Engineer: The target is an MmcQ-like protein from Pseudomonadota: MTPRQAELLCAGWPGVTMDVKWGHELVFSVGGKMFLVMPMEGGRLAFKVPDERFLELSDQPGIIAAPYLARARWVSVVEPQRFATRELHEHIHTAYGLVRARLTKKLQRELGEWPLPEEKRK

The starting minibinder is: SKERLLAELRERRRDVEEMLRMAARNGGIFDGYHEGVHVVFTSSELNFAHSVLQDEIADAEKEIAAQ

Predicted structure:
């Protein structure tokens, strides 16, 4: 999955911003909180996952617990070629939802409907 | 528990902050051992981890305060 593919995926989601941070990382945020981070040159991507899926996902070949972030339930997909593009899209969509759910109730209302209709996740 | 989660997140933040200090003294590179494994991290990677930890700690603190 490329940085451009990630941008195109997330661009239509309410309140998404994209920034380059620390000189090298593309950071996707909602309400000022990060949900997806990847190198500008691509290759790997890191995102938040549900508590109940963390052990399963971090045990898969090509996915590790993001360093120092296991208890924050972030994983790093170090070999994205092992996974269907649709599967990665669903993980990123879930990550967006997890992070937006932590925002203030007011901001969540301003962002609108969640989860997004399936056709918007294409 | 949320208190245990917060304590663990704070411990990880302390680890990352120490690694950032060491990286600052080594051209922006941490090159050493963590939990018996040799690792190499850039300041960029450590700052990413630090930023996530700050967000998660703030959220956990808020949840505990709301109890």
């Amino acid at each position: 999955m490329t940085p451009r593919q990630a941008e195109l995926l997330c661009a239509g989601w309410p309140g998404v911003t994209m920034d380059v941070k620390w000189g090298h990382e593309l950071v996707f945020s909602v309400g000022g909180k990060m949900f997806l981070v990847m190198p500008m040159e691509g290759g790997r991507l890191a995102f938040k996952v549900p508590d109940e899926r963390f052990l399963e996902l971090s045990d898969q070949p090509g996915i590790i617990a993001a360093p120092y972030l296991a208890r924050a339930r972030w994983v790093s997909v170090v070999e994205p070629q092992r996974f269907a593009t649709r599967e990665l899209h669903e993980h990123i969509h879930t990550a967006y939802g997890l992070v937006r759910a932590r925002l203030t109730k007011k901001l969540q209302r301003e962002l609108g409907e969640w989860p997004l209709p399936e056709e918007k996740r294409k | 528990s949320k208190e245990r989660l917060l304590a663990e997140l704070r411990e990880r933040r302390r680890d990352v902050e120490e690694m950032l200090r060491m990286a600052a003294r080594n051209g922006g590179i941490f090159d050493g051992y963590h939990e018996g494994v040799h690792v190499v991290f850039t300041s960029s990677e450590l700052n990413f981890a630090h930023s996530v930890l700050q967000d998660e700690i703030a959220d956990a603190e808020k949840e505990i305060a709301a109890q």

Analyst: Every structure and change in binding here is predicted, not measured.

Engineer: The binder's Leu9 touches target Arg71, and its Arg12 touches target Tyr68. True or false: phenylalanine in place of Leu9, with leucine in place of Arg12, boosts affinity.

Analyst: True, predicted affinity rises, and this becomes the template for further mutations. Phe9 reaches target Arg71 and Ala72, while Leu12 only grazes Tyr68. The ring's broader packing may help, but neither mutation is tested alone.

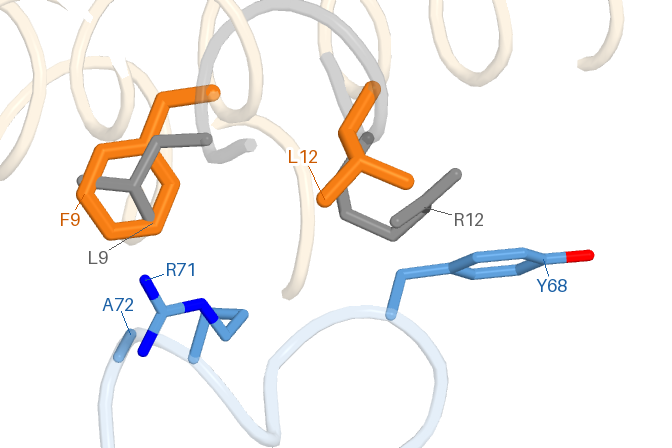
Phe9 and Leu12 with target Tyr68, Arg71 and Ala72; old side chains are gray, new ones orange and target residues blue. The close-ups each come from a single predicted structure, whose polar contacts are dashed; a bond that most other predictions lack is treated as absent in the text.

Engineer: Binder Ser51 rests against target Trp22 and Met34. True or false: the mutant with alanine there outperforms the template.

Analyst: False, they tie in the predictions, so the template stays. Alanine keeps both contacts, suggesting the hydroxyl is dispensable.

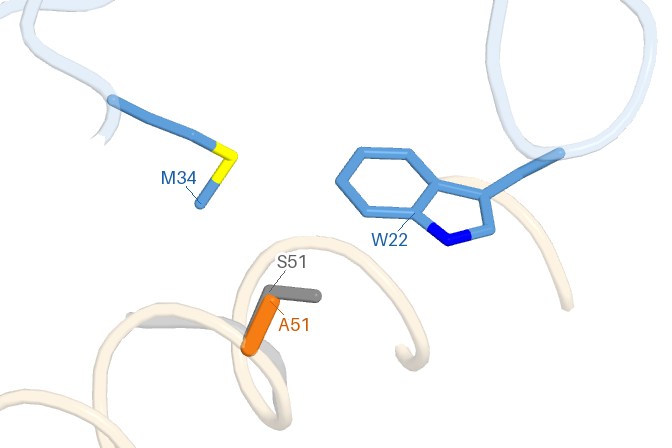
Alanine in place of Ser51, with target Trp22 and Met34.

Engineer: Binder Ser44 hydrogen-bonds to target Trp22's backbone, Asn47 touches that tryptophan, and Glu56 forms salt bridges with target Lys48 and Arg102. Would phenylalanine, tyrosine and tryptophan in their respective places change binding?

Analyst: Yes, predicted binding is far weaker. Phe44 and Tyr47 touch Trp22, but Trp56 finds no stable partner. The added rings probably cannot repay the lost hydrogen bond and salt bridges.

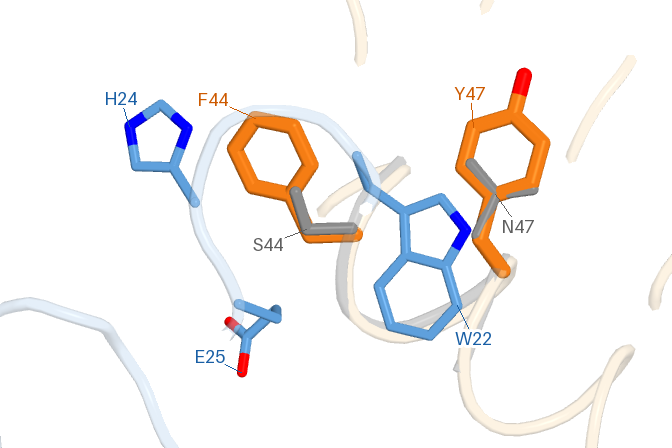
The Phe44 and Tyr47 mutations, with target Trp22, His24 and Glu25.

Engineer: What is the net effect of leucine in place of Ser51, beside target Trp22 and Met34?

Analyst: A large predicted loss. Leucine keeps both neighbors and reaches target Lys21. Since serine and alanine both fit, crowding is the likely problem.

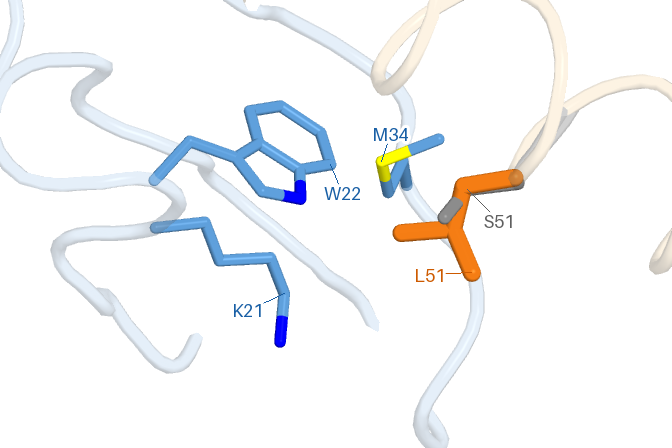
Leucine in place of Ser51, with target Lys21, Trp22 and Met34.

Engineer: Does isoleucine in place of Asn47, which lies against target Trp22, make the binder less effective?

Analyst: Yes, computed binding weakens. Isoleucine still touches Trp22, so the contacts do not explain it.

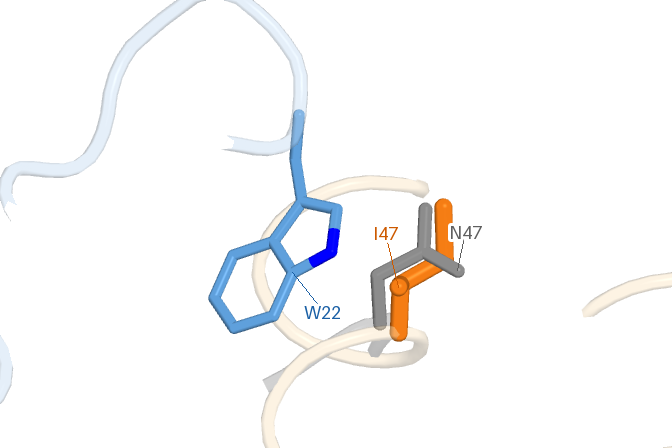
Isoleucine in place of Asn47, with target Trp22.

Engineer: Binder Val16 touches target Tyr68, Phe41 covers target Pro67 and Tyr68, and Asp59 pairs with target Lys33 and Arg102. True or false: tyrosine in place of Val16, with valine in place of both Phe41 and Asp59, boosts affinity.

Analyst: False, predicted affinity falls. Tyr16 hydrogen-bonds to Tyr68's backbone, but Val41 misses Pro67 and uncharged Val59 loses both salt bridges, which may outweigh that gain.

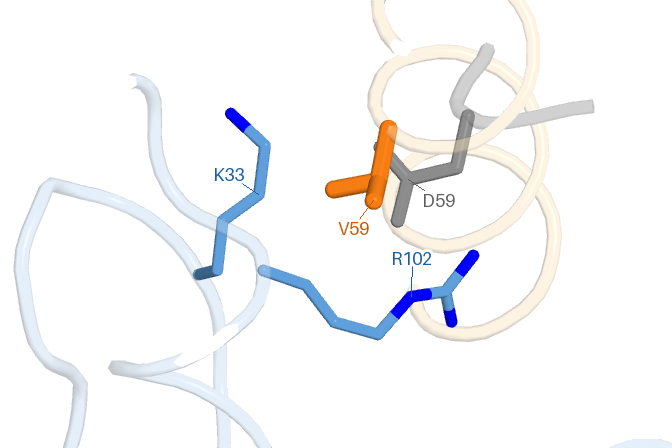
Valine in place of Asp59, with target Lys33 and Arg102.

Engineer: Binder Glu45 grazes target Arg44, Val52 meets target Leu69 and Trp74, and Glu56 pairs with target Lys48 and Arg102. True or false: aspartate in place of both glutamates, with asparagine in place of Val52, beats the template.

Analyst: False, it is predicted to do far worse, with no reliable binding arrangement to inspect. Polar asparagine may suit that hydrophobic patch poorly, and the shorter Asp56 may miss its partners.

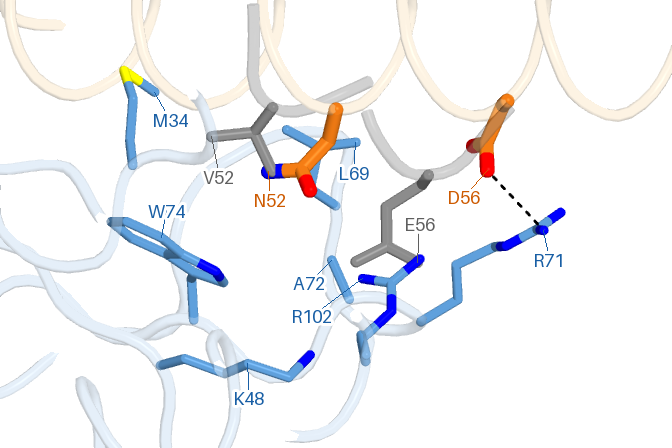
The Asn52 and Asp56 mutations, with target Lys48, Leu69, Trp74 and Arg102.

Engineer: Binder Arg4 has no lasting contact, Leu12 grazes target Tyr68, and Phe48 sits among target Trp22, Met34, Val37, Ala46, Leu69 and Trp74. Would serine, methionine and leucine in their respective places change binding?

Analyst: Yes, modelled binding weakens. Ser4 stays free, Met12 meets target Tyr68 and Arg71, and Leu48 loses Met34, Ala46 and Trp74. The loss cannot be pinned on one mutation.

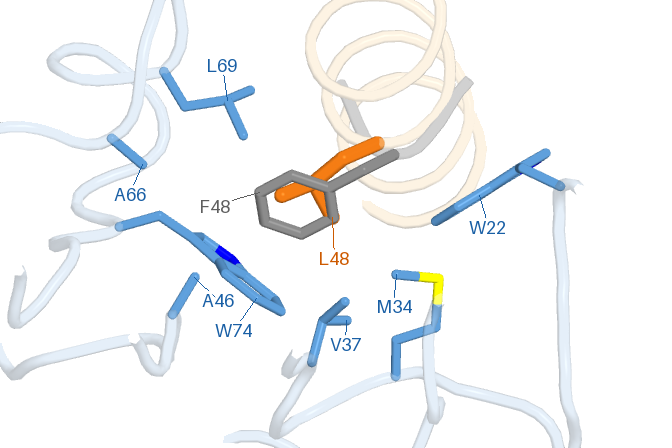
Leucine in place of Phe48, with target Trp22, Met34, Val37, Ala46, Leu69 and Trp74.

Engineer: Binder Met19 and His34 both touch target Tyr68. What is the net effect of tyrosine in place of Met19 and phenylalanine in place of His34?

Analyst: A predicted loss. Both new rings still touch Tyr68, so the contacts leave it unexplained, though added bulk may fit poorly there.

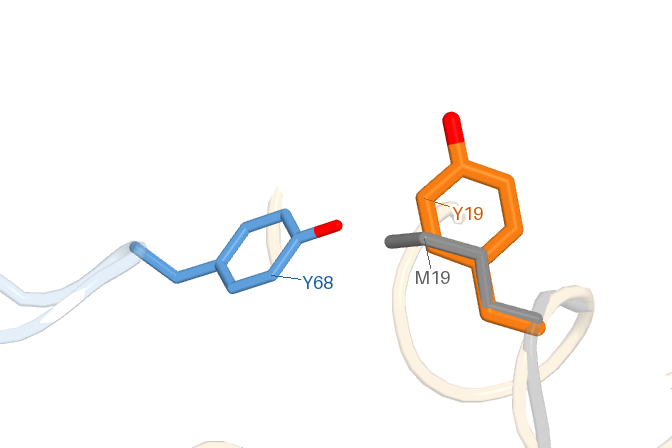
Tyrosine in place of Met19, with target Tyr68.

Engineer: Does isoleucine in place of Ala49, which meets target Leu69 from the second helix, make the binder less effective?

Analyst: No, it is predicted to be more effective, and becomes the template. Isoleucine keeps Leu69 and adds target Tyr68, probably filling hydrophobic space that alanine leaves open.

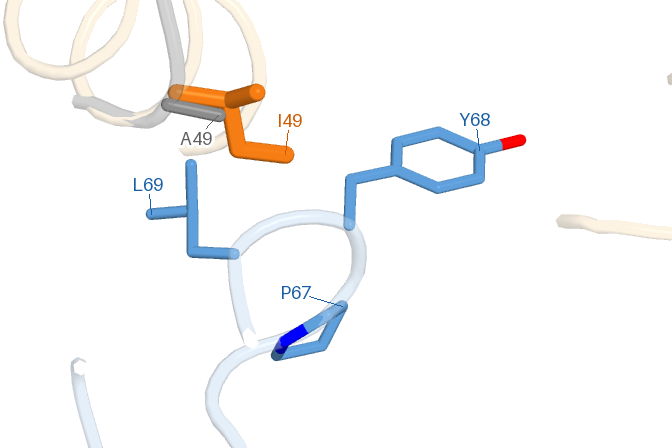
Isoleucine in place of Ala49, with target Pro67, Tyr68 and Leu69.

Engineer: Binder Asp15 has no regular partner, while Phe41 covers target Pro67 and Tyr68. True or false: glutamine in place of Asp15, with leucine in place of Phe41, boosts affinity.

Analyst: False, computed affinity drops. Gln15 stays free, Leu41 loses Pro67, and binder Met19 leaves Tyr68. Looser packing on this target loop may be responsible.

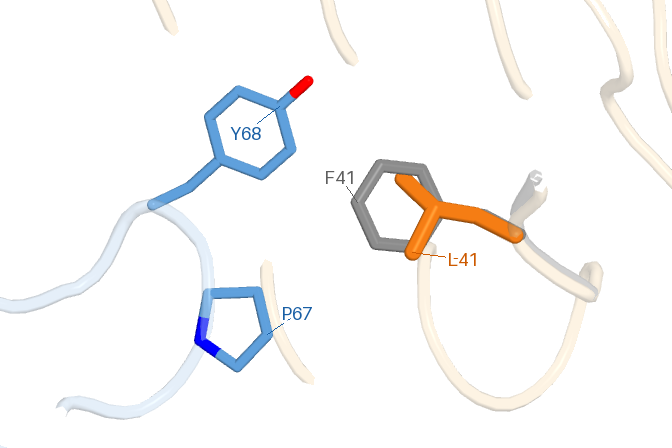
Leucine in place of Phe41, with target Pro67 and Tyr68.

Engineer: Binder Leu12 now touches target Tyr68, and Phe48 occupies its hydrophobic pocket. True or false: isoleucine in place of Leu12, with serine in place of Phe48, outperforms the template.

Analyst: False, the prediction is a tie, and the template stays. Ile12 keeps Tyr68, while Ser48 retains only target Trp22. The contacts do not explain how so much packing can go without a net cost.

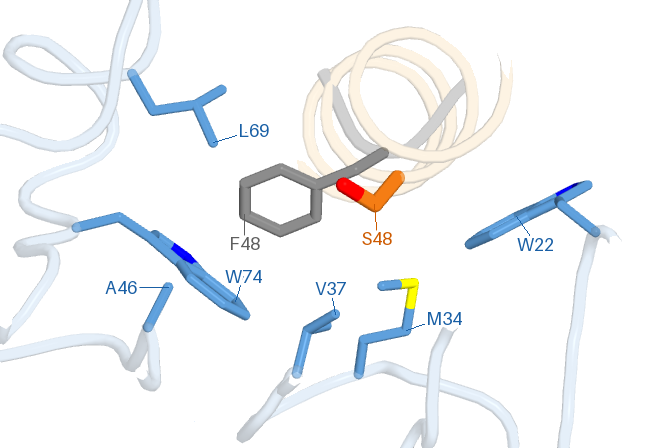
Serine in place of Phe48, with target Trp22, Met34, Val37, Ala46, Leu69 and Trp74.

Engineer: Would phenylalanine in place of Leu12, against target Tyr68, change binding?

Analyst: Yes, it is expected to weaken. Phe12 keeps Tyr68 and contacts appear elsewhere, so the cause is unclear. A rigid ring may fit less comfortably than a branched chain.

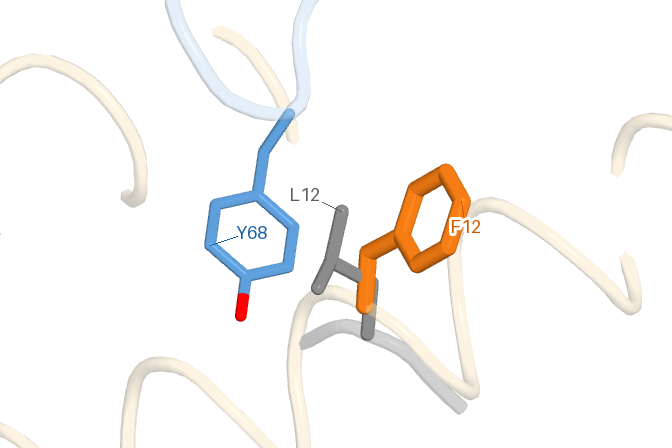
Phenylalanine in place of Leu12, with target Tyr68.

Engineer: What is the net effect of alanine in place of Met19, which touches target Tyr68, together with the earlier glutamine in place of Asp15 and leucine in place of Phe41?

Analyst: A predicted gain, and all three enter the template. Gln15 and Ala19 only brush Tyr68, while Leu41 reaches both it and target Pro67. The other two mutations lose without Ala19, so it makes the difference in this combination, perhaps by letting the loop settle closer.

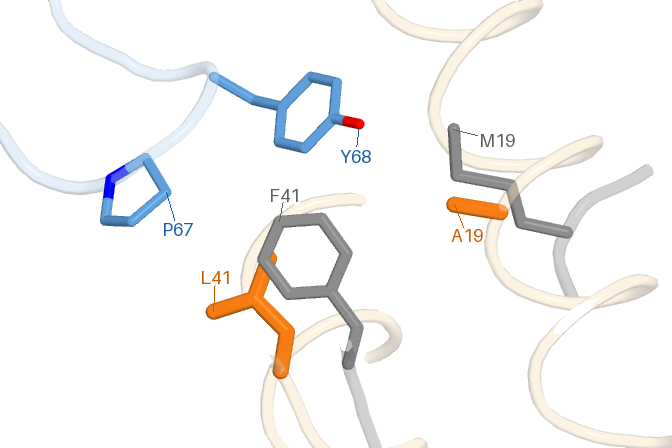
The Leu41 and Ala19 mutations, with target Pro67 and Tyr68.

Engineer: Binder Met22 and Val37 lack stable target contacts, while Glu45 pairs with target Arg44. Does glutamate in place of the first two, with arginine in place of Glu45, make the binder less effective?

Analyst: No, predicted binding is about equal, so the template stays. The new glutamates remain free, and Arg45 pairs with target Glu25, plausibly trading one salt bridge for another.

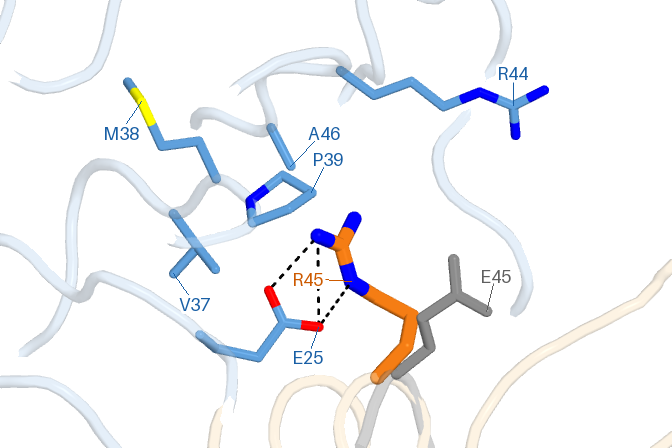
Arginine in place of Glu45, with target Glu25 and Arg44.

Engineer: Binder Arg10 and Ala58 also lack target partners. True or false: lysine in place of each boosts affinity.

Analyst: False, predicted affinity stays level, probably because neither lysine engages the target. Neither is kept.

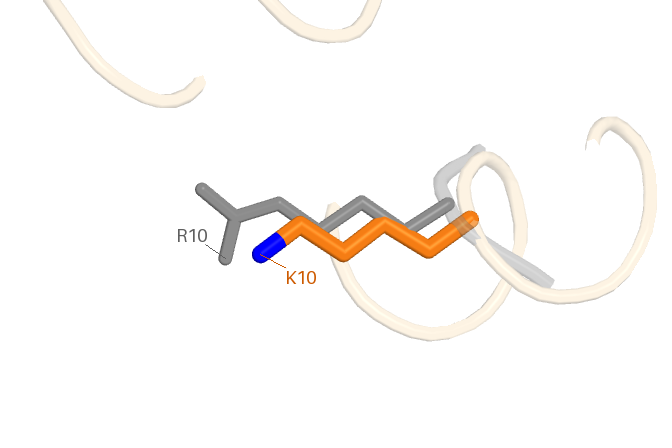
Lysine in place of Arg10, with no target residue close enough to draw.

Engineer: Binder Leu12 skims target Tyr68 and Arg71, and Leu41 meets target Pro67 and Tyr68. True or false: tyrosine in place of both leucines outperforms the template.

Analyst: False, it is predicted to underperform. Tyr12 only brushes Tyr68, and Tyr41 keeps both partners. The contacts reveal little, though the result echoes the earlier ring at position 12.

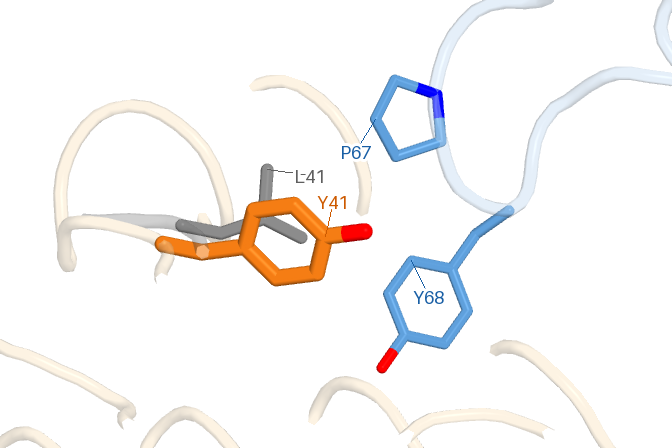
Tyrosine in place of Leu41, with target Pro67 and Tyr68.

Engineer: Binder Phe9 touches target Arg71 and Ala72, Ser44 hydrogen-bonds to target Trp22, and Leu53 meets target Leu69. Would tryptophan in place of both Phe9 and Ser44, with glutamate in place of Leu53, change binding?

Analyst: Yes, computed binding weakens. Trp9 adds Leu69, Trp44 meets target His24 and Glu25 without the hydrogen bond, and Glu53 hardly reaches Leu69. Binder Glu56 also loses target Lys48. Lost polar bonds and a charge beside leucine could both contribute.

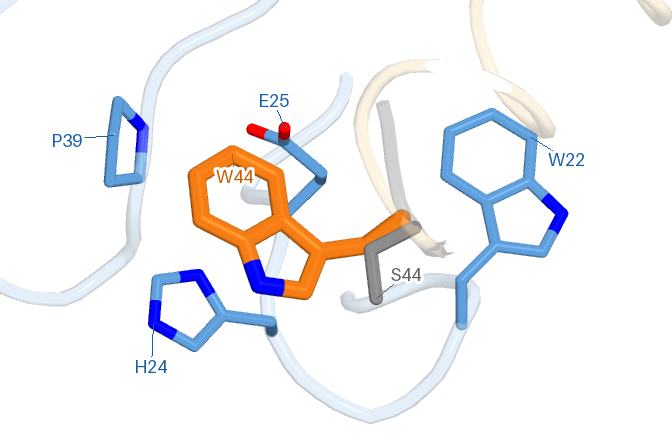
Tryptophan in place of Ser44, with target Trp22, His24 and Glu25.

Engineer: Which design is best overall?

Analyst: The template carrying Phe9, Leu12, Gln15, Ala19, Leu41 and Ile49. It is predicted to bind far better than the start, with a confidently modelled interface: SKERLLAEFRELRRQVEEALRMAARNGGIFDGYHEGVHVVLTSSELNFIHSVLQDEIADAEKEIAAQ

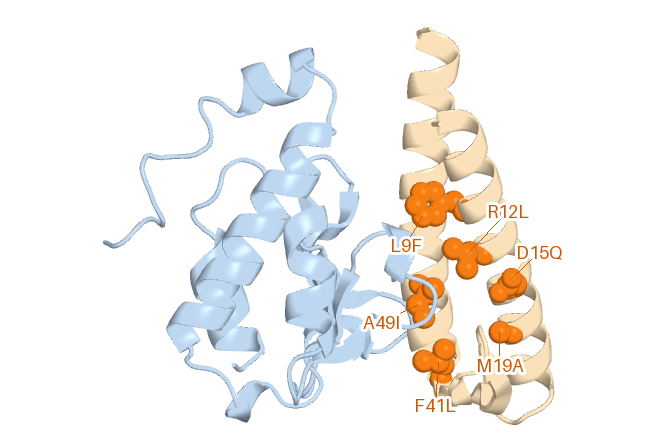
The whole complex, with the target pale blue, the binder pale orange and side chains that differ from the start as orange spheres.

Engineer: What does this target want from a binder?

Analyst: The predictions favor hydrophobic packing along target Pro67 to Ala72: isoleucine at binder position 49, Phe9 together with Leu12, and Leu41 when accompanied by the small Ala19. They also favor keeping Asn47 and a small residue at 51 against target Trp22.

Combined mutants suggest, less firmly, keeping the binder's Val52 and Leu53 hydrophobic, Ser44 for its hydrogen bond, and Glu56 and Asp59 acidic opposite target Lys48, Lys33 and Arg102. Binder Phe48 fills a broad pocket, though the tie involving serine leaves its necessity open. The predictions argue against rings at position 12, bulk at 51, and giving up polar bonds simply to add larger side chains.